Editing an antibody against an ArsR family transcriptional regulator

The starting design is an antibody Fv that sits across helices, loops and strands of a bacterial ArsR family transcriptional regulator. No experiment stands behind these structures or binding outcomes; all are predictions.

Target sequence: MAKALDPHCRAFQSAIDLLARPWTGLILGLLQGGPLRFSELEERAQGVGAKTLSARLKELEARDVVARHVEAGPPVRVRYALTPRGQAFEGVAAAIERWGRVLVAEEAGPRAKTR

Starting design: VH: QVQLVQSGAEVKKPGSSVKVSCKASGYFFLLHDMHWVRQAPGQGLEWIGYIFLYQAKIEYNQKFKDKATITADESTNTAYMELSSLRSEDTAVYYCARGHKAFAYWGQGTLVTVSS VL: DIQMTQSPSTLSASVGDRVTITCSASSSVDDVHWYQQKPGKAPKLLIYTTSNLHSGVPARFSGSGSGTEFTLTISSLQPDDFATYYCHQSDSSTTTFGQGTKVEVK

A model of the two together, with the target as the first chain:
């Protein structure tokens, strides 16, 4: 007996699929500190190649999570920022950090596993 | 949601040291610059330096590189700034602030008073 | 280091006045940020990246400029706007603030 997908199940899965893309969480996390140029993002991310960074930014832009802002003037400036939709990630980021601390603390406890 | 809570006011004698703390919550602590800014009584804002834990990067205003030591404890999401060899002109309110470029979030400030 | 000089240092104004504060950089900077500070309080971000209003900031505030000259404008001064204002540049690993402009009741 198949049921139509619950909108909340689809919403949950969409969020999980987004965050599962490599480097996505790091990029969103860095942009919570305010707008950054491509070169500033690349520098701060360390280890993300320019091609991968560009691809992730385009994916996030297509989902209206990141906006690409072009400011006229000499010189023309391009910056990436979280949209209001992307800014909603703030609470998720805090929860992920808290859970990550639990995961690391349990590994370091008296019953910590060897490699 | 983002909160920066600083340690309480300190009264110190010349020649001593002080360590001010700034406990952060509500964001990825290691992915954001944590800046320190001071304001002497009746004076403007003066940048001291910052820490960016993801890259283990610490930068100082040249004026303060022999005065201030910035550290952080990732396990408690707490940044620290230690001031050494205190002098009366080090009397100021010391702020922590978060941001890569513009500082959208500030701690409440910590008054450090240096007097004999 | 890039020095940021604000003008004027003190400004007397009345409610309803248009107030303009200038920030000059000793060499070209990409952007300037603006803060409001009231006595006993931490600074509050008003304008980031030269012209963008921070969330919750009234539309009477605006910023502009490029190169070495930047301005903060309050189109119609309100009682809540009597405060000290700071400009801030953050282009490099060094960060500098202007010396501040106190806006006080005429």
């Amino acid at each position: 007996m198949a049921k139509a997908l619950d909108p909340h199940c689809r919403a949950f899965q969409s969020a999980i699929d987004l965050l599962a893309r490599p480097w996505t969480g790091l990029i969103l996390g860095l942009l919570q500190g305010g707008p950054l140029r491509f070169s500033e993002l690349e520098e701060r991310a360390q280890g993300v190649g320019a091609k991968t960074l560009s691809a992730r930014l385009k994916e996030l832009e297509a989902r209206d999570v990141v906006a690409r802002h072009v400011e006229a003037g000499p010189p023309v400036r391009v910056r990436y920022a979280l949209t209001p939709r992307g800014q909603a990630f703030e609470g998720v980021a805090a929860a992920i950090e808290r859970w990550g601390r639990v995961l690391v603390a349990e590994e370091a406890g008296p019953r910590a596993k060897t490699r | 949601q983002v909160q920066l809570v600083q340690s309480g006011a300190e009264v110190k004698k010349p020649g001593s040291s002080v360590k001010v703390s700034c406990k952060a919550s509500g964001y990825f602590f290691l992915l954001h610059d944590m800046h320190w800014v001071r304001q002497a009584p009746g004076q403007g804002l003066e940048w001291i330096g910052y820490i960016f834990l993801y890259q283990a990067k610490i930068e100082y205003n040249q004026k303060f590189k022999d005065k201030a030591t910035i550290t952080a404890d990732e396990s408690t999401n707490t940044a620290y700034m230690e001031l050494s060899s205190l002098r009366s002109e080090d009397t100021a309110v010391y702020y922590c602030a978060r941001g890569h470029k513009a500082f959208a979030y500030w701690g409440q400030g910590t008054l450090v008073t240096v007097s004999s | 280091d890039i020095q940021m000089t604000q003008s004027p240092s003190t400004l007397s104004a009345s409610v309803g006045d248009r107030v303009t504060i200038t920030c000059s950089a000793s060499s070209s900077v990409d952007d300037v940020h603006w803060y409001q500070q009231k006595p006993g309080k931490a600074p509050k971000l008003l304008i980031y990246t030269t012209s963008n209003l921070h969330s919750g900031v009234p539309a009477r505030f605006s910023g502009s400029g490029s190169g070495t000259e930047f301005t903060l404008t309050i189109s119609s001064l309100q009682p809540d706007d009597f405060a000290t204002y700071y400009c801030h540049q953050s282009d490099s690993s060094t960060t500098t603030f202007g010396q501040g402009t106190k806006v006080e009741v005429k």

Numbering is sequential along each chain, not by an antibody scheme. Heavy-chain Phe28 and Leu31 lie against the target's helices, while heavy-chain Asp33, Phe52 and His100 surround target Arg44. Light-chain Asp30 and Asp31 face a basic patch formed by target Arg37, Arg77 and Arg79. Each step edits the best design so far, the incumbent, and is compared with it.

1. The edits are heavy-chain Gln55→Asp + His100→Trp. Gln55, in CDR-H2, hydrogen-bonds to the backbone of target Glu43 and Arg44; His100, in CDR-H3, hydrogen-bonds to target Leu30, Gly33 and Arg44. Introducing the pair decreases predicted affinity, so the incumbent stays. The tryptophan still rests against target Gly33, Leu36 and Arg44, and the aspartate against target Gln46, but neither forms hydrogen bonds. That loss probably matters, though the blame cannot be divided.

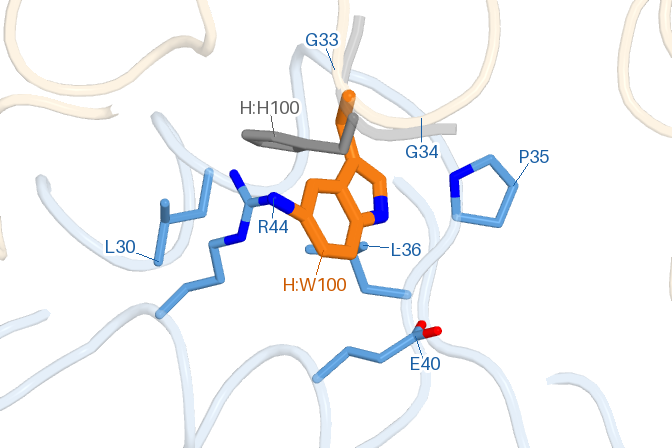
Heavy-chain His100→Trp, with the old side chain gray, the new one orange, and target residues including Leu30, Gly33, Leu36 and Arg44 blue. Each close-up shows one of several predicted models, with close polar atoms joined by dashes; the discussion ignores those that don't recur across predictions.

2. Light-chain Val29→Ala + Asp30→Met alters CDR-L1, where Val29 grazes target Arg77 and Asp30 forms salt bridges with target Arg37 and Arg77. The variant likely binds on par with the incumbent and is set aside. The alanine makes no lasting contact, the methionine leans on target Arg77, and light-chain Asp31 takes over the bridge to target Arg37. A neighboring acid may therefore cover for the missing charge.

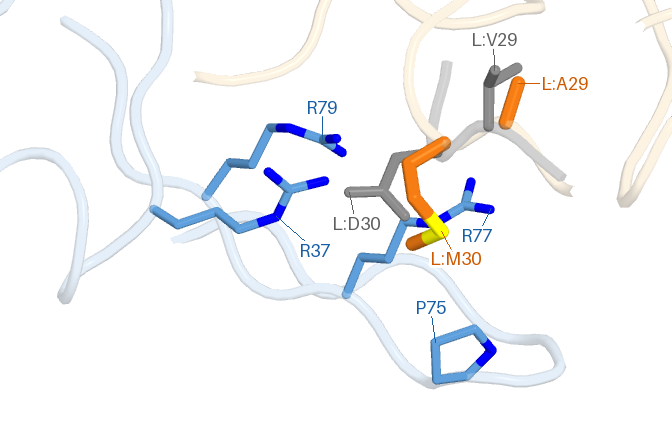
Light-chain Val29→Ala + Asp30→Met beside target Arg37, Pro75, Arg77 and Arg79.

3. Heavy-chain Gln55→His + His100→Gln revisits the residues that hydrogen-bond around target Arg44. If these edits were made, binding would be expected to stay about the same, so the incumbent remains. His55 touches target Arg44 and Gln46 without the old backbone bonds. Gln100 loses the bond to target Gly33 but keeps those to Leu30 and Arg44, suggesting that a similarly sized polar side chain can stand in for histidine.

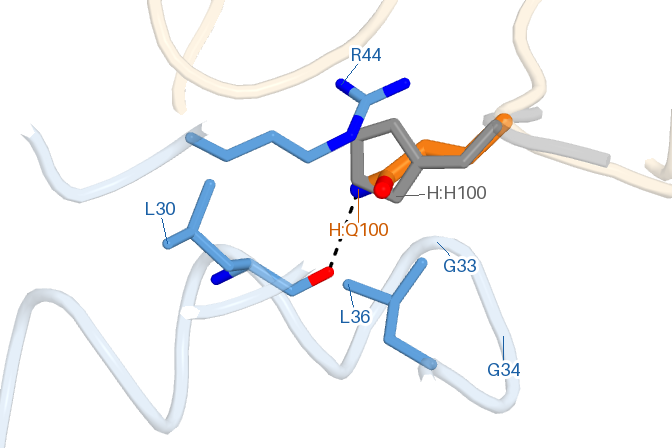
Heavy-chain His100→Gln among target Leu30, Gly33, Leu36 and Arg44.

4. Heavy-chain His100→Lys changes only the histidine nestled among target Leu30, Gly33, Leu36 and Arg44. Introducing it lowers computed affinity, and it is dropped. The lysine touches target Leu36, Glu40 and Arg44, but loses the hydrogen bonds and brings a positive charge close to that arginine. Together with the tryptophan and glutamine variants, this suggests a site suited to neutral side chains that preserve the bonding.

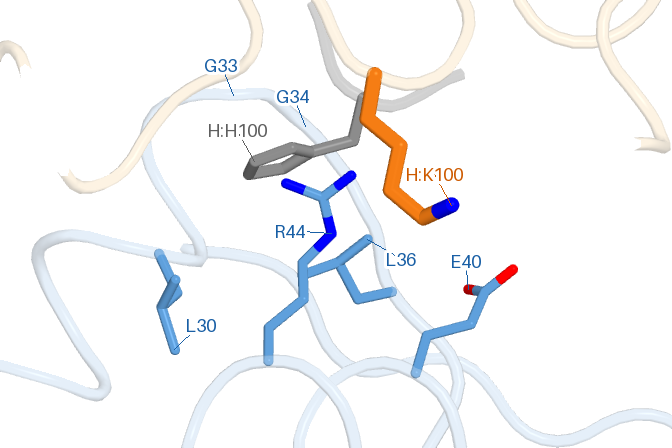
Heavy-chain His100→Lys with target Leu36, Glu40 and Arg44.

5. Heavy-chain Gly26→Arg + Phe28→Asp alters CDR-H1. Gly26 skims target Glu90 and Ala94, while Phe28 covers target Gly29, Phe89, Ala93, Ile96 and Glu97. Predicted binding is level with the incumbent's, and the pair is not kept. Asp28 only brushes target Glu97, but Arg26 forms a salt bridge with target Glu90. The new bridge may offset the lost aromatic packing.

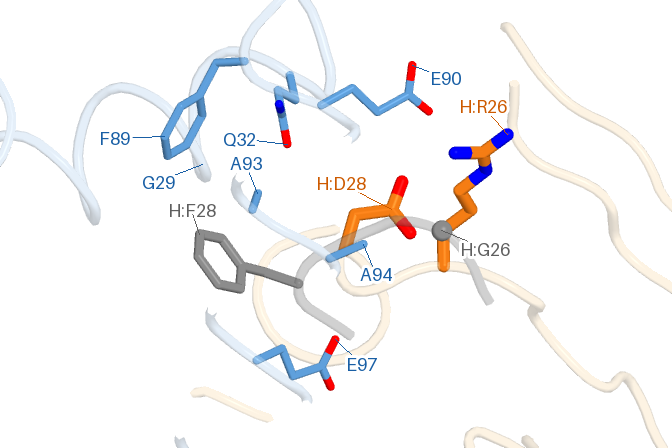
Heavy-chain Gly26→Arg + Phe28→Asp facing target Phe89, Glu90, Ala93 and Glu97.

6. This step makes heavy-chain Tyr54→Arg + light-chain Asp30→Glu. Tyr54, in CDR-H2, rests on target Leu26 and Ala45; Asp30 pairs with target Arg37 and Arg77. With these edits, binding is predicted to improve, and the variant becomes the incumbent. Arg54 keeps the packing and adds hydrogen bonds to the backbone of target Arg44, Ala45 and Gln46, as suits a long side chain tipped with donors. Glu30 bridges target Arg37 and Arg79, while its backbone bonds to target Arg77. Either edit could supply the gain.

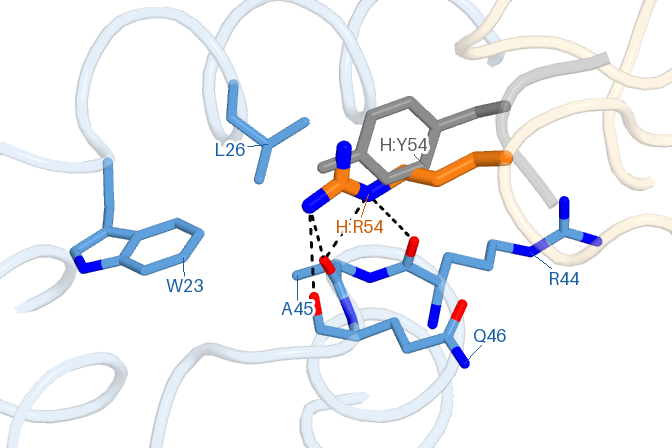
Heavy-chain Tyr54→Arg near target Leu26, Arg44, Ala45 and Gln46.

7. Heavy-chain Gln55→Asp + Lys101→Ser replaces a glutamine bonded to the backbone of target Glu43 and a CDR-H3 lysine that pairs with target Glu40, close to target Arg37. Introducing both reduces predicted affinity, and neither is kept. Asp55 hydrogen-bonds to target Gln46, Ser101 finds no steady partner, and heavy-chain Arg54 loses its bonds to target Ala45 and Gln46. The missing salt bridge and the disturbed CDR-H2 contacts are both plausible causes.

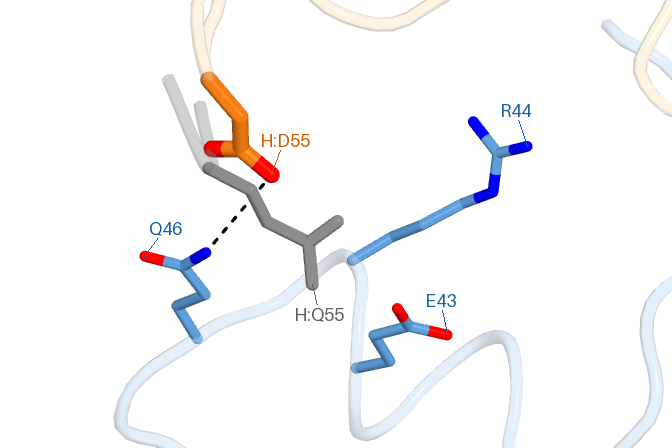
Heavy-chain Gln55→Asp beside target Glu43, Arg44 and Gln46.

8. In heavy-chain Tyr105→Leu + light-chain Asp31→Pro, the old CDR-H3 tyrosine just reaches target Glu90, and the aspartate bridges target Arg77 and Arg79. The variant is modelled as binding more loosely than the incumbent, which stays. Leu105 has no stable contact, and Pro31 merely rests on target Arg79. Light-chain Glu30 also loses its bridge to target Arg37 and sits near target Glu71. Poorer charge pairing at the basic patch is the likeliest explanation.

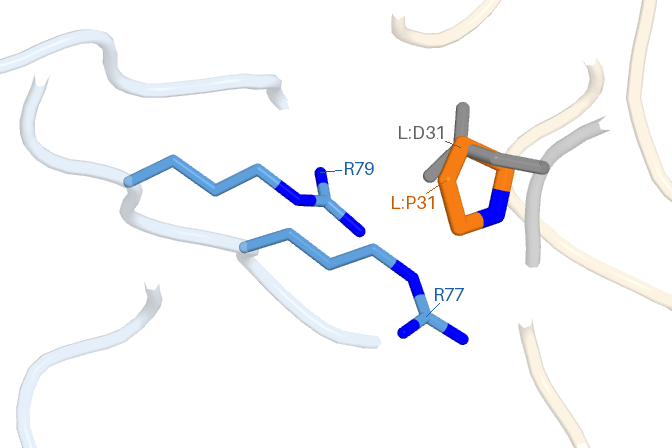
Light-chain Asp31→Pro with target Arg77 and Arg79.

9. Heavy-chain Gly26→Phe + Tyr105→Asp changes residues at the rim: the glycine grazes target Ala94 and Glu97, and the tyrosine target Glu90. If both were replaced, predicted binding would hardly move, so the incumbent stands. Phe26 settles against target Ala94, and Asp105 holds no contact. Heavy-chain His32 gains a bond to target Gly33, and heavy-chain Glu74 to target Arg101, but these additions bring no evident net benefit.

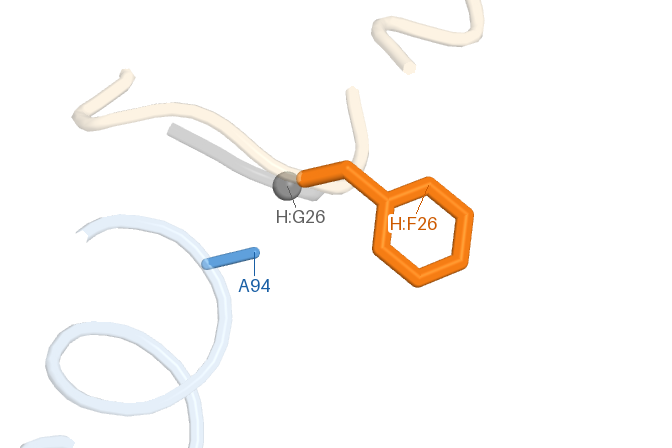
Heavy-chain Gly26→Phe next to target Ala94.

10. Heavy-chain Gly26→Glu + Phe28→Glu replaces the same glycine and the ring lying on target Gly29, Ala93, Ile96 and Glu97. Introducing the glutamates decreases expected affinity, and they are discarded. Glu26 only skims target Glu97, and Glu28 target Gln32, while heavy-chain Leu31 and Arg54 lose some contacts. Unlike step 5, the ring goes with no new salt bridge to compensate, and added negative charge probably suits this acidic helix poorly.

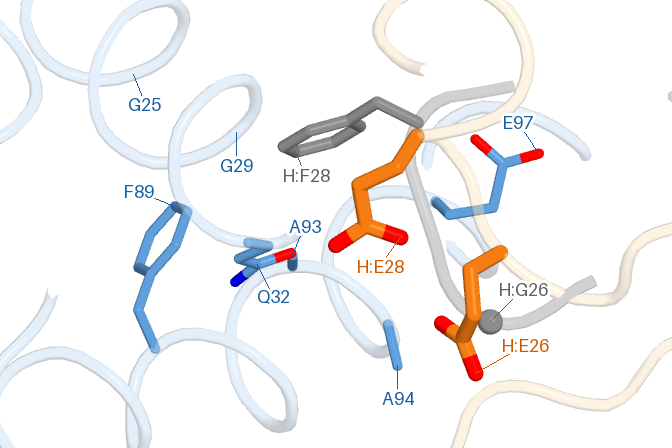
Heavy-chain Gly26→Glu + Phe28→Glu facing target Gly29, Gln32, Ala93 and Glu97.

11. The edits are heavy-chain Gly99→Thr + light-chain Glu30→Gly. Gly99, in CDR-H3, lightly touches target Gly33; Glu30 engages target Arg37, Arg77 and Arg79. Predicted binding is far looser than the incumbent's, and the pair is rejected. Thr99 bonds to the backbone of target Gly33, but Gly30 retains only a glancing contact with target Arg77. The lost salt bridges may matter because, unlike in step 2, no neighbor takes over. A branched residue could also strain CDR-H3.

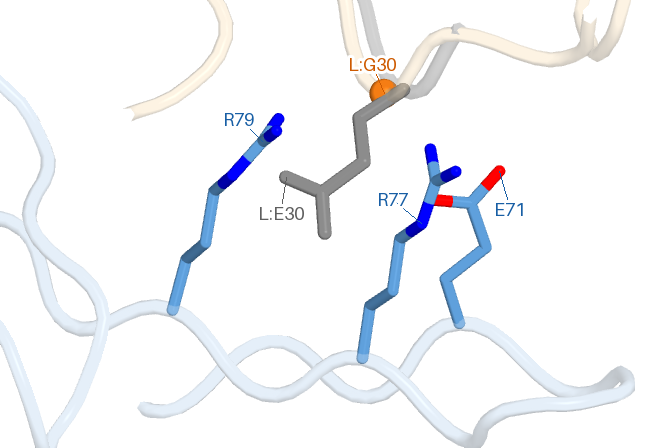
Light-chain Glu30→Gly, with the old binder laid onto the new pose, near target Glu71, Arg77 and Arg79.

12. Heavy-chain Tyr105→Asp + light-chain Thr49→Leu replaces the tyrosine near target Glu90 and a CDR-L2 threonine that brushes target Pro35 and Arg79. If these edits were made, computed binding would be essentially untouched, so they are not carried forward. Leu49 fits more closely against both of those target residues, while Asp105 again finds no partner. Extra packing at this edge seems to add little.

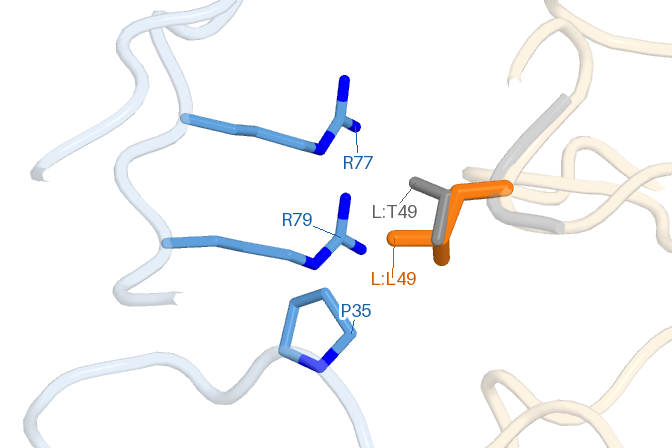
Light-chain Thr49→Leu beside target Pro35, Arg77 and Arg79.

13. Heavy-chain Phe52→Tyr + Ala104→Asp alters a CDR-H2 ring lying against target Arg44 and a CDR-H3 alanine with no lasting target contact. Introducing them increases predicted affinity, and both join the incumbent. Tyr52 preserves the packing and adds a hydrogen bond to the backbone of target Arg44, whereas Asp104 scarcely reaches target Gln32. The added hydroxyl is a plausible explanation, although no variant separates the edits.

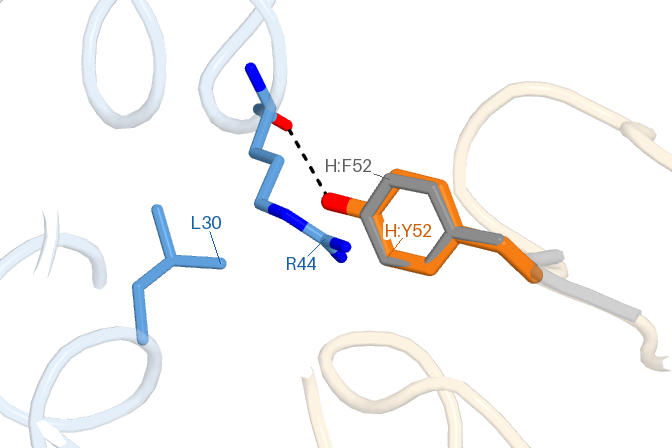
Heavy-chain Phe52→Tyr with target Leu30 and Arg44.

14. Heavy-chain Arg98→Phe + Lys101→Thr acts on CDR-H3, where Arg98 bonds to the backbone of target Gln32 and Lys101 pairs with target Glu40. The variant is predicted to bind far more loosely, and the incumbent stays. Neither new residue holds a target contact, and heavy-chain Arg54 loses some of its own. New backbone bonds elsewhere, including from the start of the heavy chain to target Glu90, apparently cannot replace these polar anchors.

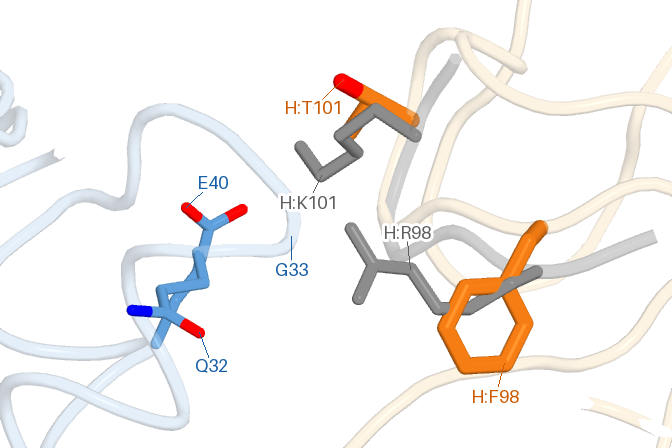
Heavy-chain Arg98→Phe + Lys101→Thr near target Gln32, Gly33 and Glu40.

15. Heavy-chain His32→Leu replaces a CDR-H1 histidine that bonds to the backbone of target Gly29 and leans on target Gln32. With this edit, binding is expected to improve, and it enters the incumbent. The leucine gives up the hydrogen bond but nestles against target Leu30, Gln32 and Gly33. As the only edit, it earns the credit, probably because nonpolar packing is worth more here than a polar contact that must compete with water.

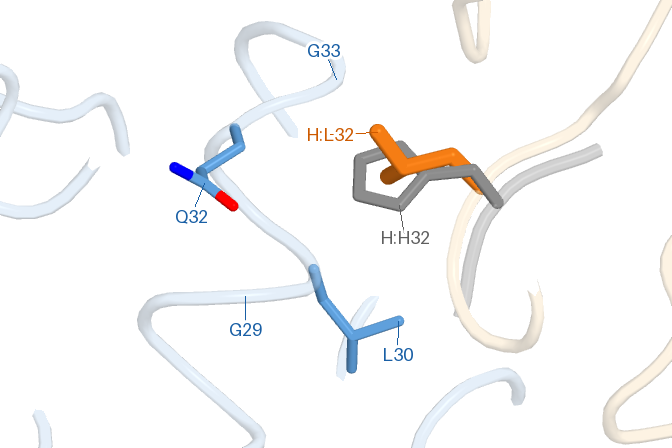
Heavy-chain His32→Leu among target Gly29, Leu30, Gln32 and Gly33.

16. Heavy-chain Asp33→Glu + light-chain Asp31→Tyr changes the CDR-H1 partner of target Arg44 and a CDR-L1 partner of target Arg77 and Arg79. Introducing the pair lowers modelled affinity, so it is dropped. Glu33 keeps its salt bridge, but Tyr31 only lies against target Arg79, and heavy-chain Tyr52 loses its bond to target Arg44. As in step 8, removing the light-chain acid is a likely cost; the longer glutamate may also unsettle its neighbors.

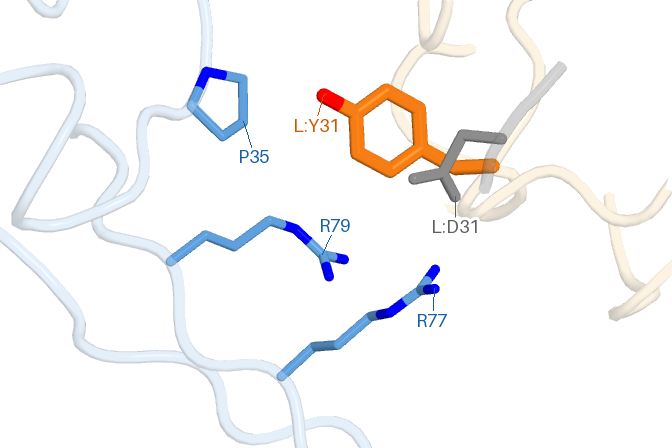
Light-chain Asp31→Tyr beside target Pro35, Arg77 and Arg79.

17. Light-chain Asp31→Glu lengthens the acid that bridges target Arg77 and Arg79. Predicted binding is on par with the incumbent's, and the aspartate stays. Glu31 keeps the bridge to target Arg79, though not to Arg77. Set beside the proline and tyrosine variants, this suggests that charge matters more here than exact length.

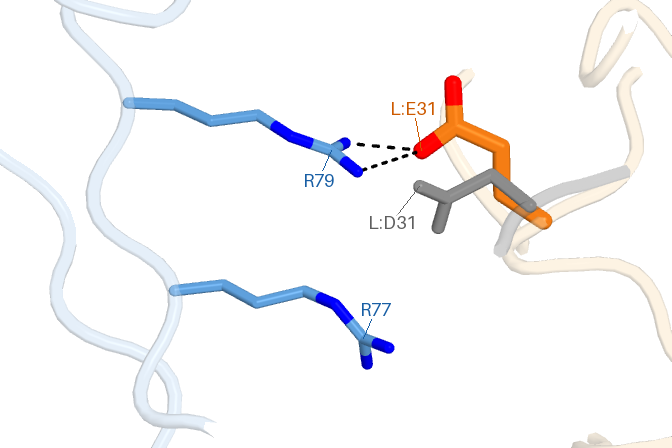
Light-chain Asp31→Glu with target Arg77 and Arg79.

The best design is the incumbent from step 15, carrying heavy-chain His32→Leu + Phe52→Tyr + Tyr54→Arg + Ala104→Asp and light-chain Asp30→Glu. It is predicted to bind far better than the starting design, and its interface is modelled with confidence.

Final design: VH: QVQLVQSGAEVKKPGSSVKVSCKASGYFFLLLDMHWVRQAPGQGLEWIGYIYLRQAKIEYNQKFKDKATITADESTNTAYMELSSLRSEDTAVYYCARGHKAFDYWGQGTLVTVSS VL: DIQMTQSPSTLSASVGDRVTITCSASSSVEDVHWYQQKPGKAPKLLIYTTSNLHSGVPARFSGSGSGTEFTLTISSLQPDDFATYYCHQSDSSTTTFGQGTKVEVK

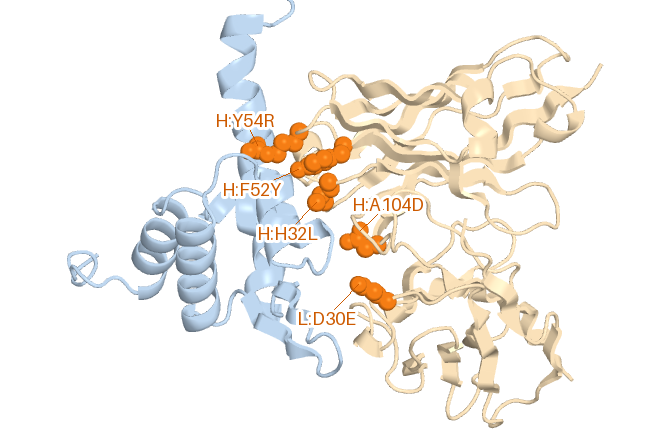
The whole final complex, with the target pale blue, the binder pale orange and the side chains that differ from the start as orange spheres.

The predictions favor a binder that surrounds target Arg44 and bonds to the exposed backbone nearby. On the heavy chain, that means an acid at 33, a compact polar histidine or glutamine at 100, and hydrogen-bond donors such as Tyr52 and Arg54, although each of those last two arrives with a second edit. Heavy-chain Arg98 and Lys101 appear worth keeping for their reach to target Gln32 and Glu40.

Along the target helix from Leu26 to Gly33, the predictions favor nonpolar packing by heavy-chain Leu31 and Leu32. Heavy-chain Phe28 extends that packing to the adjacent helix, and its loss is tolerated only in the variant that gains a salt bridge nearby. Opposite target Arg37, Arg77 and Arg79, the favored residues are acids at light-chain 30 and 31, though one can sometimes cover for the other.

The predictions disfavor lysine at heavy-chain 100. On the less certain evidence of paired edits, they also disfavor tryptophan there, aspartate at heavy-chain 55, acids at both heavy-chain 26 and 28, and removing a salt bridge with nothing to replace it. Extra bulk at the rim does little, so the better prospects are edits that keep the charge pairs while adding backbone hydrogen bonds or closer packing at the center.